The target is a YybH family protein from the bacterium Ruegeria. The site of interest spans a helical stretch, parts of the strands and the neighboring loops, and the binder is an antibody Fv with a heavy chain (HC) and a light chain (LC).

Target sequence: MYDGKTMRMAVRDELDKLFEDYLIAYRQADADGCAAMYSVEAQLFSPFGSATGRKAIAELHRDWFTEGTENKSLTVLDSGQSGNLAWCLASFSEGEAAENGVSLNVLERQANGTWLIQMSSLNES

Starting Fv: VH: QVQLQESGPGLVKPSETLSLTCTVSGFSASSSDVHWVRQAPGKGLEWLGVIFYTGRTSYNTPFTSRLTISVDTSKNQFSLKLSSVTAADTAVYYCARSKFKAIDHWGQGTLVTVSS VL: EIVLTQSPDFQSVTPKEKVTITCRASQSVFIRLHWYQQKPDQSPKLLIKHATTLASGIPSRFSGSGSGTDFTLTINSLEAEDAATYYCQQGRGKPFTFGQGTKLEIK

Co-folded model of the target and the binder:
Amino acid sequence: MYDGKTMRMAVRDELDKLFEDYLIAYRQADADGCAAMYSVEAQLFSPFGSATGRKAIAELHRDWFTEGTENKSLTVLDSGQSGNLAWCLASFSEGEAAENGVSLNVLERQANGTWLIQMSSLNES
Amino acid sequence: QVQLQESGPGLVKPSETLSLTCTVSGFSASSSDVHWVRQAPGKGLEWLGVIFYTGRTSYNTPFTSRLTISVDTSKNQFSLKLSSVTAADTAVYYCARSKFKAIDHWGQGTLVTVSS
Amino acid sequence: EIVLTQSPDFQSVTPKEKVTITCRASQSVFIRLHWYQQKPDQSPKLLIKHATTLASGIPSRFSGSGSGTDFTLTINSLEAEDAATYYCQQGRGKPFTFGQGTKLEIK
């Protein structure tokens, strides 16, 4: 047993990993995989449609995939943590057209140690 | 605040080239997509084409051989050239800005009459 | 090319009435359907973007609904200044296209 010094990933590193996994699922057109990054009761607001609940978020992603999946990018710009809550600011880009913006995400650490998105708001910029 | 203003000759002779300029403010030419749309007197809106923020263009099918849309990013100016015009090209011409493929700001429009 | 068909082409309406205008797409445009108002001698003005989102500064009596192929613009209590021609526009597929327009006049 360690003397109380255990190494834990900084919240930024954990969130970078979450969005990397999200983008992998996105590029595979895996709606359930994308929605699994959200809590069961999560809210997603965007200029591309809004959804409440993991099931509705999966359906929204299926609609998004019909416009293409390969050109999406997402980069964490900033993040912070207070206890089991985190926030992050991420840039996103959807492709050829001027469809760039910033998202604000609120996340909660689950009992198993993973982060899930509770609220996501995508803004045109 | 976003603004667009069309300018150019109001009268163009048949077979010549219609040339218009769109001067924009409140956004950079490199950050938004700009469309050209026209409206013949008493008729509906007709989409002509777009220049995306990347500089790539896309034109409506009937115009692919006659239409050129371009940008001078240093002047925040867009240009439309329509060659070989006829009376059927008489219309009010608009430039308009879009984000997320929704046109959210329109210029005042400029009437171009094609007449001998 | 995605054809947008509006209905009706023309409607004469009484102030305070509810007005609905429909737009049908020849193939799915998801929510990439936008509504514009054009008053006489004016440029078009964005009313609704992405099927349901009210544009900035637009009165709440305007609303939009639908996704896929069938869309509706609703004016819940018509005002005299709403006399205009209304267009739907799709941003899903190039070339981008407009509906033929719906002209509203006041009785």

On the target, the site includes P47 to G49, helical residues between E59 and E67, much of S93 to N100, and E124. Numbering runs sequentially along each chain, without an antibody scheme. All structures and outcomes here are computational estimates, and none has been measured. Each step is compared with the parent sequence, meaning the best design so far.

## Step 1: HC S98R

What happens to binding in the HC S98R variant? It is predicted to go up. The serine in CDR-H3 only grazes target A98, whereas arginine forms a salt bridge with target E67. That pairing probably outweighs the loss of an HC D33 hydrogen bond and an LC K94 salt bridge. The change is kept.

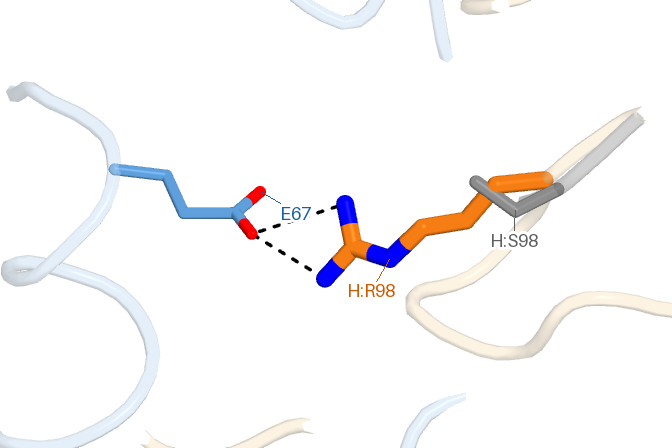
HC S98R near target E67, with the old binder laid onto the new pose, the old side chain gray, the new one orange and target residues blue. Each close-up shows one of several predicted models, with close polar atoms joined by dashes; the text goes by what most predictions agree on, which may be fewer bonds.

## Step 2: HC F52T

After HC F52T, does the antibody bind more or less tightly? Apparently neither, as predicted binding is about the same. The CDR-H2 phenylalanine rests against target E96, while threonine makes no lasting contact, and nearby HC R56 loses its salt bridge to that glutamate. These contacts seem dispensable, but the parent sequence stays.

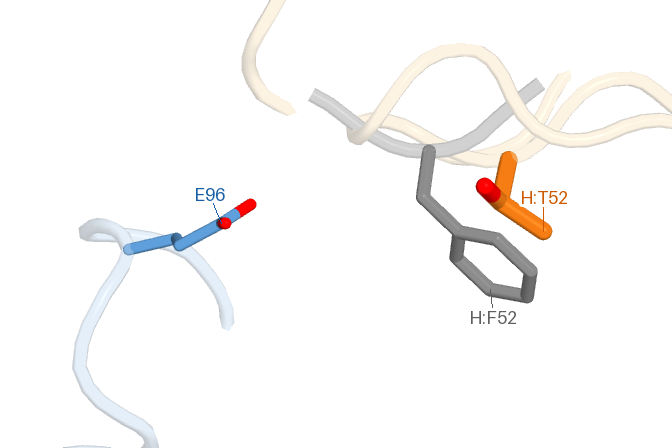
HC F52T beside target E96.

## Step 3: HC R98E

Is HC R98E a better binder than the parent sequence? No, it is predicted to bind worse. The salt bridge to target E67 gives way to two negative charges side by side, and HC D33 ends up near them too. Repulsion likely contributes, and arginine stays.

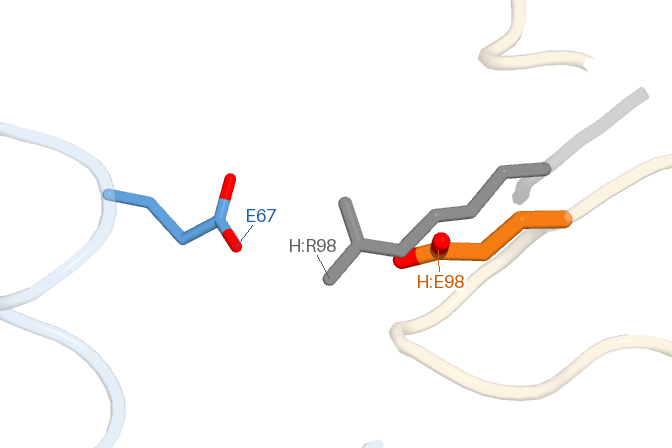
HC R98E beside target E67.

## Step 4: HC R98T

What is the verdict on HC R98T? Strongly detrimental, by prediction. Threonine is short and neutral, so it cannot reproduce the salt bridge to target E67. The modelled complex is too uncertain to explain why it fares even worse than glutamate.

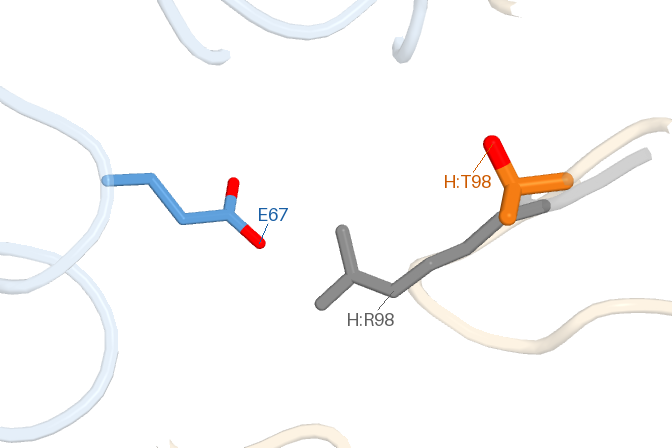
HC R98T with target E67.

## Step 5: HC F100W

Would HC F100W be preferred over the parent sequence? Yes, it is expected to bind better. This CDR-H3 phenylalanine nestles against target P47, F48, E99 and E124. Tryptophan keeps those contacts, reaches target F92 and N100, and hydrogen-bonds to target E124. Its larger ring and NH donor plausibly make up for salt bridges lost at HC K99 and K101. The change is carried forward.

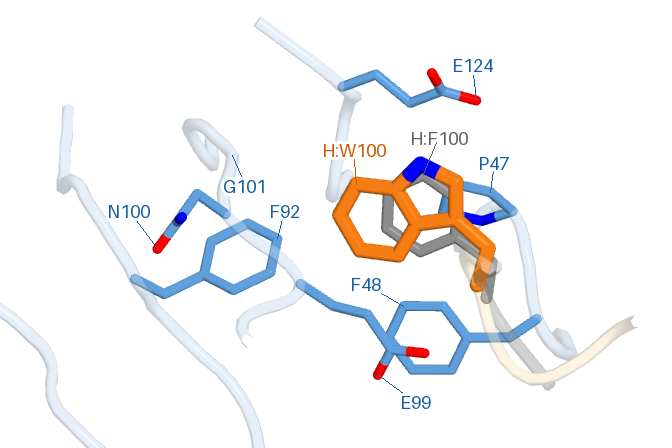
HC F100W among target P47, F48, F92, E99, N100, G101 and E124.

## Step 6: HC K101Y

What happens if we go with HC K101Y? Predicted binding gets weaker. The CDR-H3 lysine lies against target F48 and W64. Tyrosine touches target F48 and E67 and hydrogen-bonds to target E94, but that may not repay the loss of a positive charge among so many acids. Lysine stays.

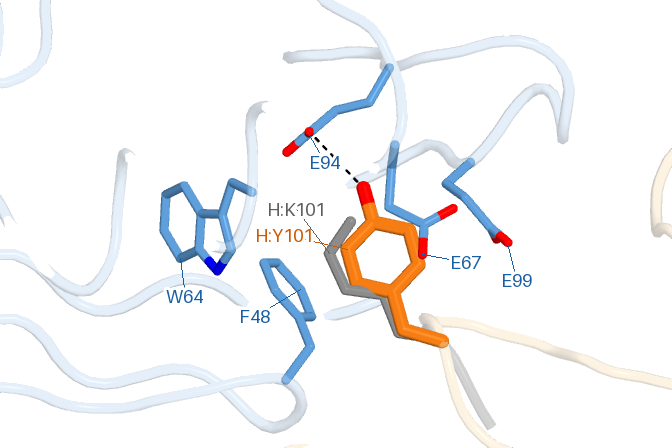
HC K101Y among target F48, W64, E67, E94 and E99.

## Step 7: HC S31K

How does binding respond to HC S31K? It is predicted to rise. The CDR-H1 serine has no stable contact, and lysine merely brushes target A98, so direct contacts explain little. The benefit may come from added positive charge or from shifts elsewhere: HC D33 regains its hydrogen bond to the target A98 backbone, and HC K99 its salt bridge to target E124. The change joins the parent sequence.

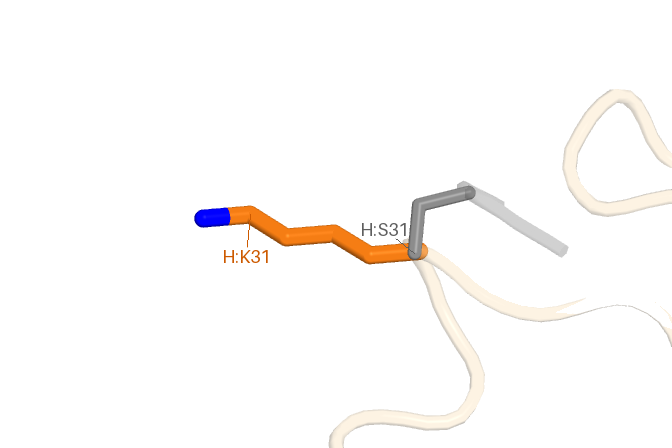
HC S31K, with no target residue close enough to draw.

## Step 8: LC F30L

After LC F30L, is the hold on the target tighter or looser? Much looser, the prediction suggests. The CDR-L1 phenylalanine lies across target E59, L60 and D63, while leucine reaches only the last of these. A broad ring seems to cover this helix better than a smaller hydrophobic group, and phenylalanine stays.

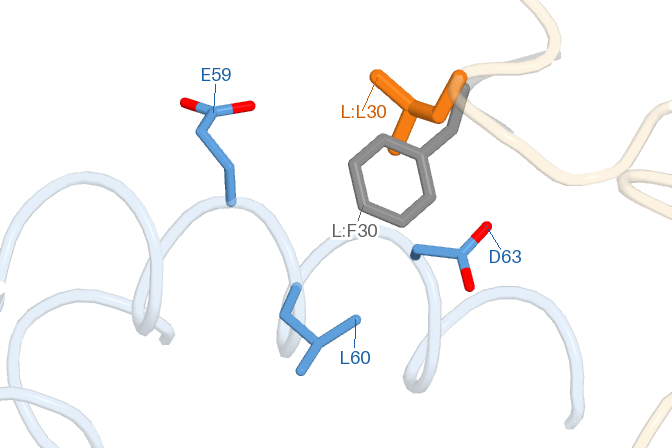
LC F30L against target E59, L60 and D63.

## Step 9: HC K99E

Does HC K99E beat the parent sequence? No, its computed binding is far worse. The CDR-H3 lysine forms a salt bridge with target E124, which glutamate would presumably repel. The variant cannot be placed reliably on the target, so its contacts are unknown.

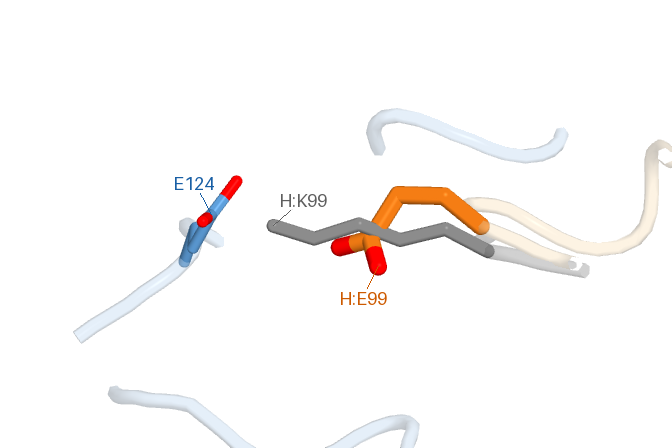
HC K99E near target E124, with the variant laid onto the earlier design's pose.

## Step 10: HC W100Y

What is the verdict on HC W100Y? Detrimental to predicted binding. Tyrosine still touches target P47, F48 and E124 and hydrogen-bonds to that glutamate, but trades packing against target E99 for a backbone hydrogen bond. A donor on a smaller ring apparently cannot replace tryptophan.

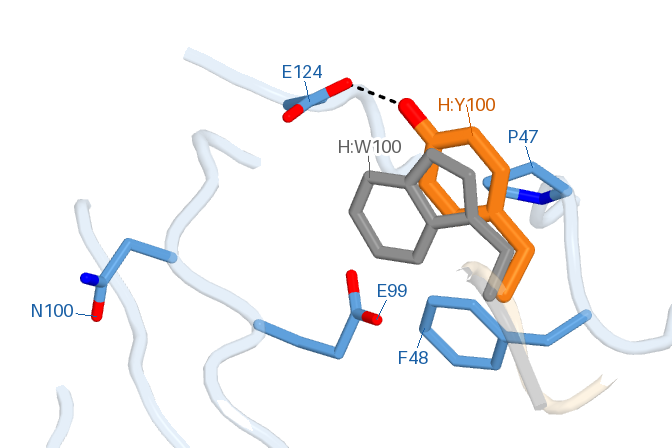
HC W100Y among target P47, F48, E99, N100 and E124.

## Step 11: HC R98S

Would HC R98S be preferred for engaging the target? No, the parent sequence is predicted to bind far better. Returning to serine removes the salt bridge to target E67 and leaves no lasting contact. HC K99 and K101 lose some contacts too, suggesting that arginine also helps position the loop.

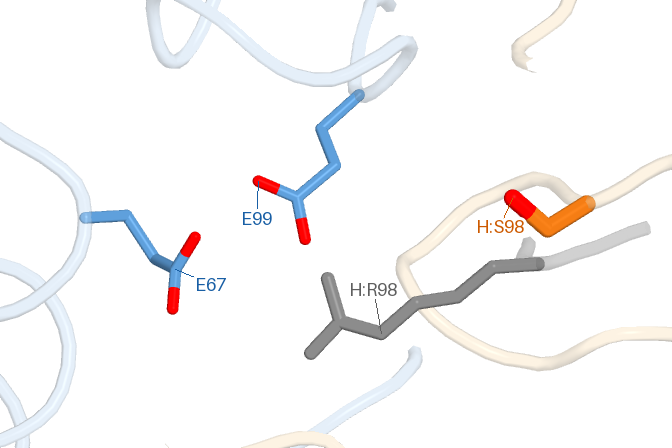
HC R98S near target E67 and E99.

## Step 12: HC R98Y

What if we go with HC R98Y? Modelled binding weakens. Tyrosine still reaches target E67, replacing the salt bridge with packing and a hydrogen bond. That may be why it costs less than serine, though arginine remains ahead.

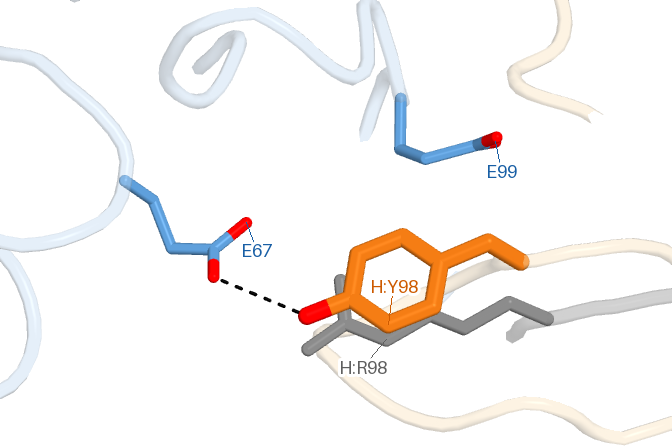
HC R98Y near target E67 and E99.

## Step 13: HC T54A

What happens to binding in the HC T54A variant? It is expected to stay put. The CDR-H2 threonine only skims target G95 and E96, and alanine makes no steady contact. There seems to be little to lose here, even though HC D33 and K101 shed contacts. The parent sequence is unchanged.

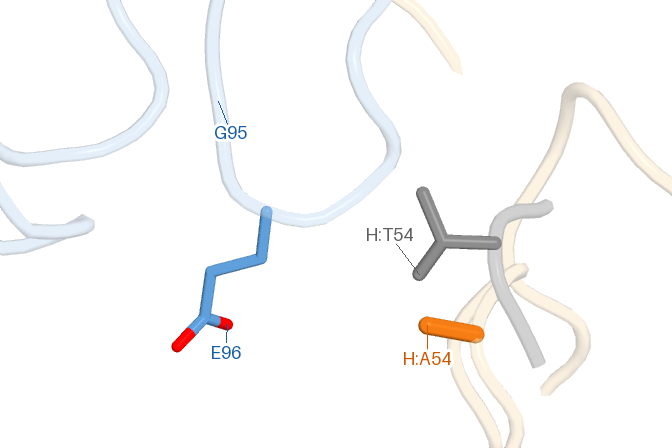
HC T54A beside target G95 and E96.

## Step 14: HC D33I

After HC D33I, does the antibody bind more or less tightly? Far less tightly, it is predicted. The CDR-H1 aspartate sits against target A97 and A98 and hydrogen-bonds to the latter's backbone. Isoleucine touches only target A98, and its side chain cannot make that bond. Salt bridges from HC K99 and K101 also vanish, so the aspartate may help seat the wider interface.

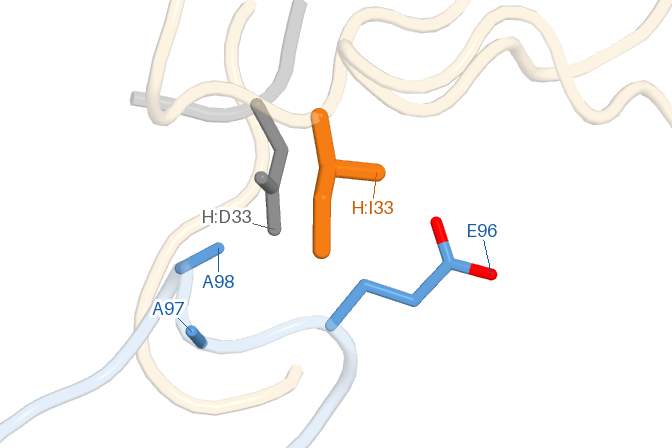
HC D33I beside target E96, A97 and A98.

## Step 15: HC W100F

Is HC W100F a better binder than the parent sequence? No, it is computed to bind worse. Phenylalanine retains contact with target P47, F48 and E124, but loses the hydrogen bond to target E124 and the packing against target E99. As in step 5, tryptophan appears to fit this patch better.

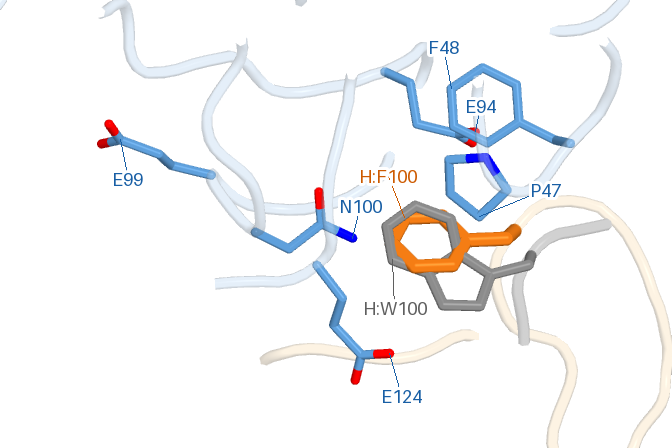
HC W100F among target P47, F48, E94, E99, N100 and E124.

## Step 16: LC F30R

What is the verdict on LC F30R? Highly detrimental in the prediction. The ring covering target E59, L60 and D63 is gone, and no trustworthy arrangement of the complex emerges. Despite the two acids, this patch seems to favor an aromatic surface over a positive charge.

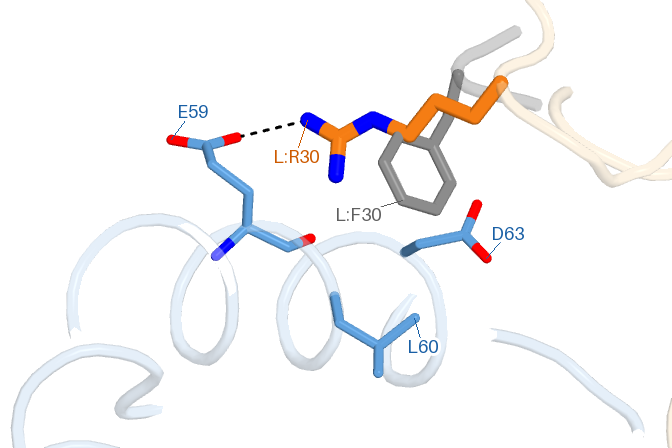
LC F30R with target E59, L60 and D63.

## Step 17: HC D33V

Would HC D33V be preferred over the parent sequence? No, the parent is expected to bind better. Valine touches target A97 but loses both the packing and the backbone hydrogen bond at target A98. The missing bond probably hurts, as with isoleucine, though the contacts do not clearly explain why valine costs less.

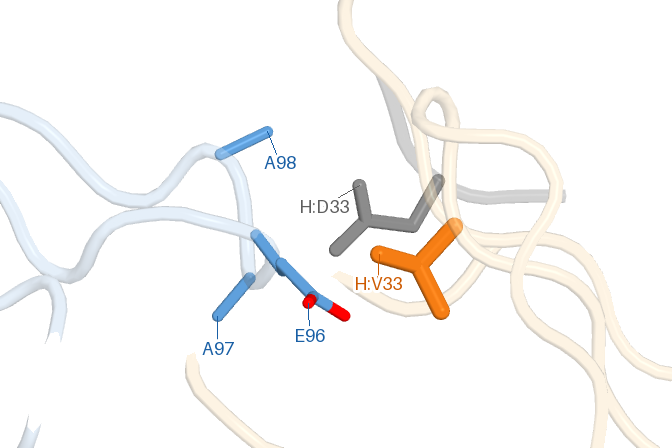
HC D33V beside target E96, A97 and A98.

## What this target wants

The best design carries HC S31K, S98R and F100W. It is predicted to bind far better than the start, with a confidently modelled interface.

Final Fv: VH: QVQLQESGPGLVKPSETLSLTCTVSGFSASKSDVHWVRQAPGKGLEWLGVIFYTGRTSYNTPFTSRLTISVDTSKNQFSLKLSSVTAADTAVYYCARRKWKAIDHWGQGTLVTVSS VL: EIVLTQSPDFQSVTPKEKVTITCRASQSVFIRLHWYQQKPDQSPKLLIKHATTLASGIPSRFSGSGSGTDFTLTINSLEAEDAATYYCQQGRGKPFTFGQGTKLEIK

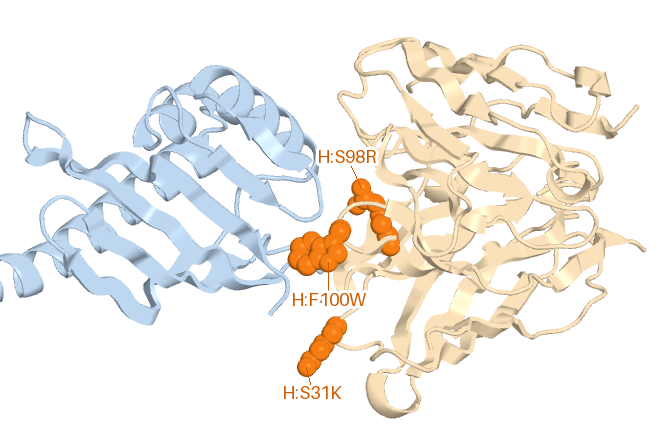
The final complex, with the target pale blue, the binder pale orange and the side chains that differ from the start as orange spheres.

The predictions favor a positively charged CDR-H3 against this acidic site: HC R98 pairs with target E67, HC K99 with target E124, and HC K101 with target E67 and E99. They also favor lysine at HC 31, although it hardly contacts the target.

Two aromatic residues supply key packing. HC W100 covers target P47, F48, E99 and E124 and outranks both smaller rings, while LC F30 covers the target helix around L60. At HC 33, the preference is for aspartate, which hydrogen-bonds to the target A98 backbone. HC 52 and 54 each tolerate the smaller residue tried.

The predictions argue against acids at HC 98 or 99, neutral replacements at HC 98 or 101, branched hydrophobic residues at HC 33, and giving up the ring at LC 30, even for a positive charge.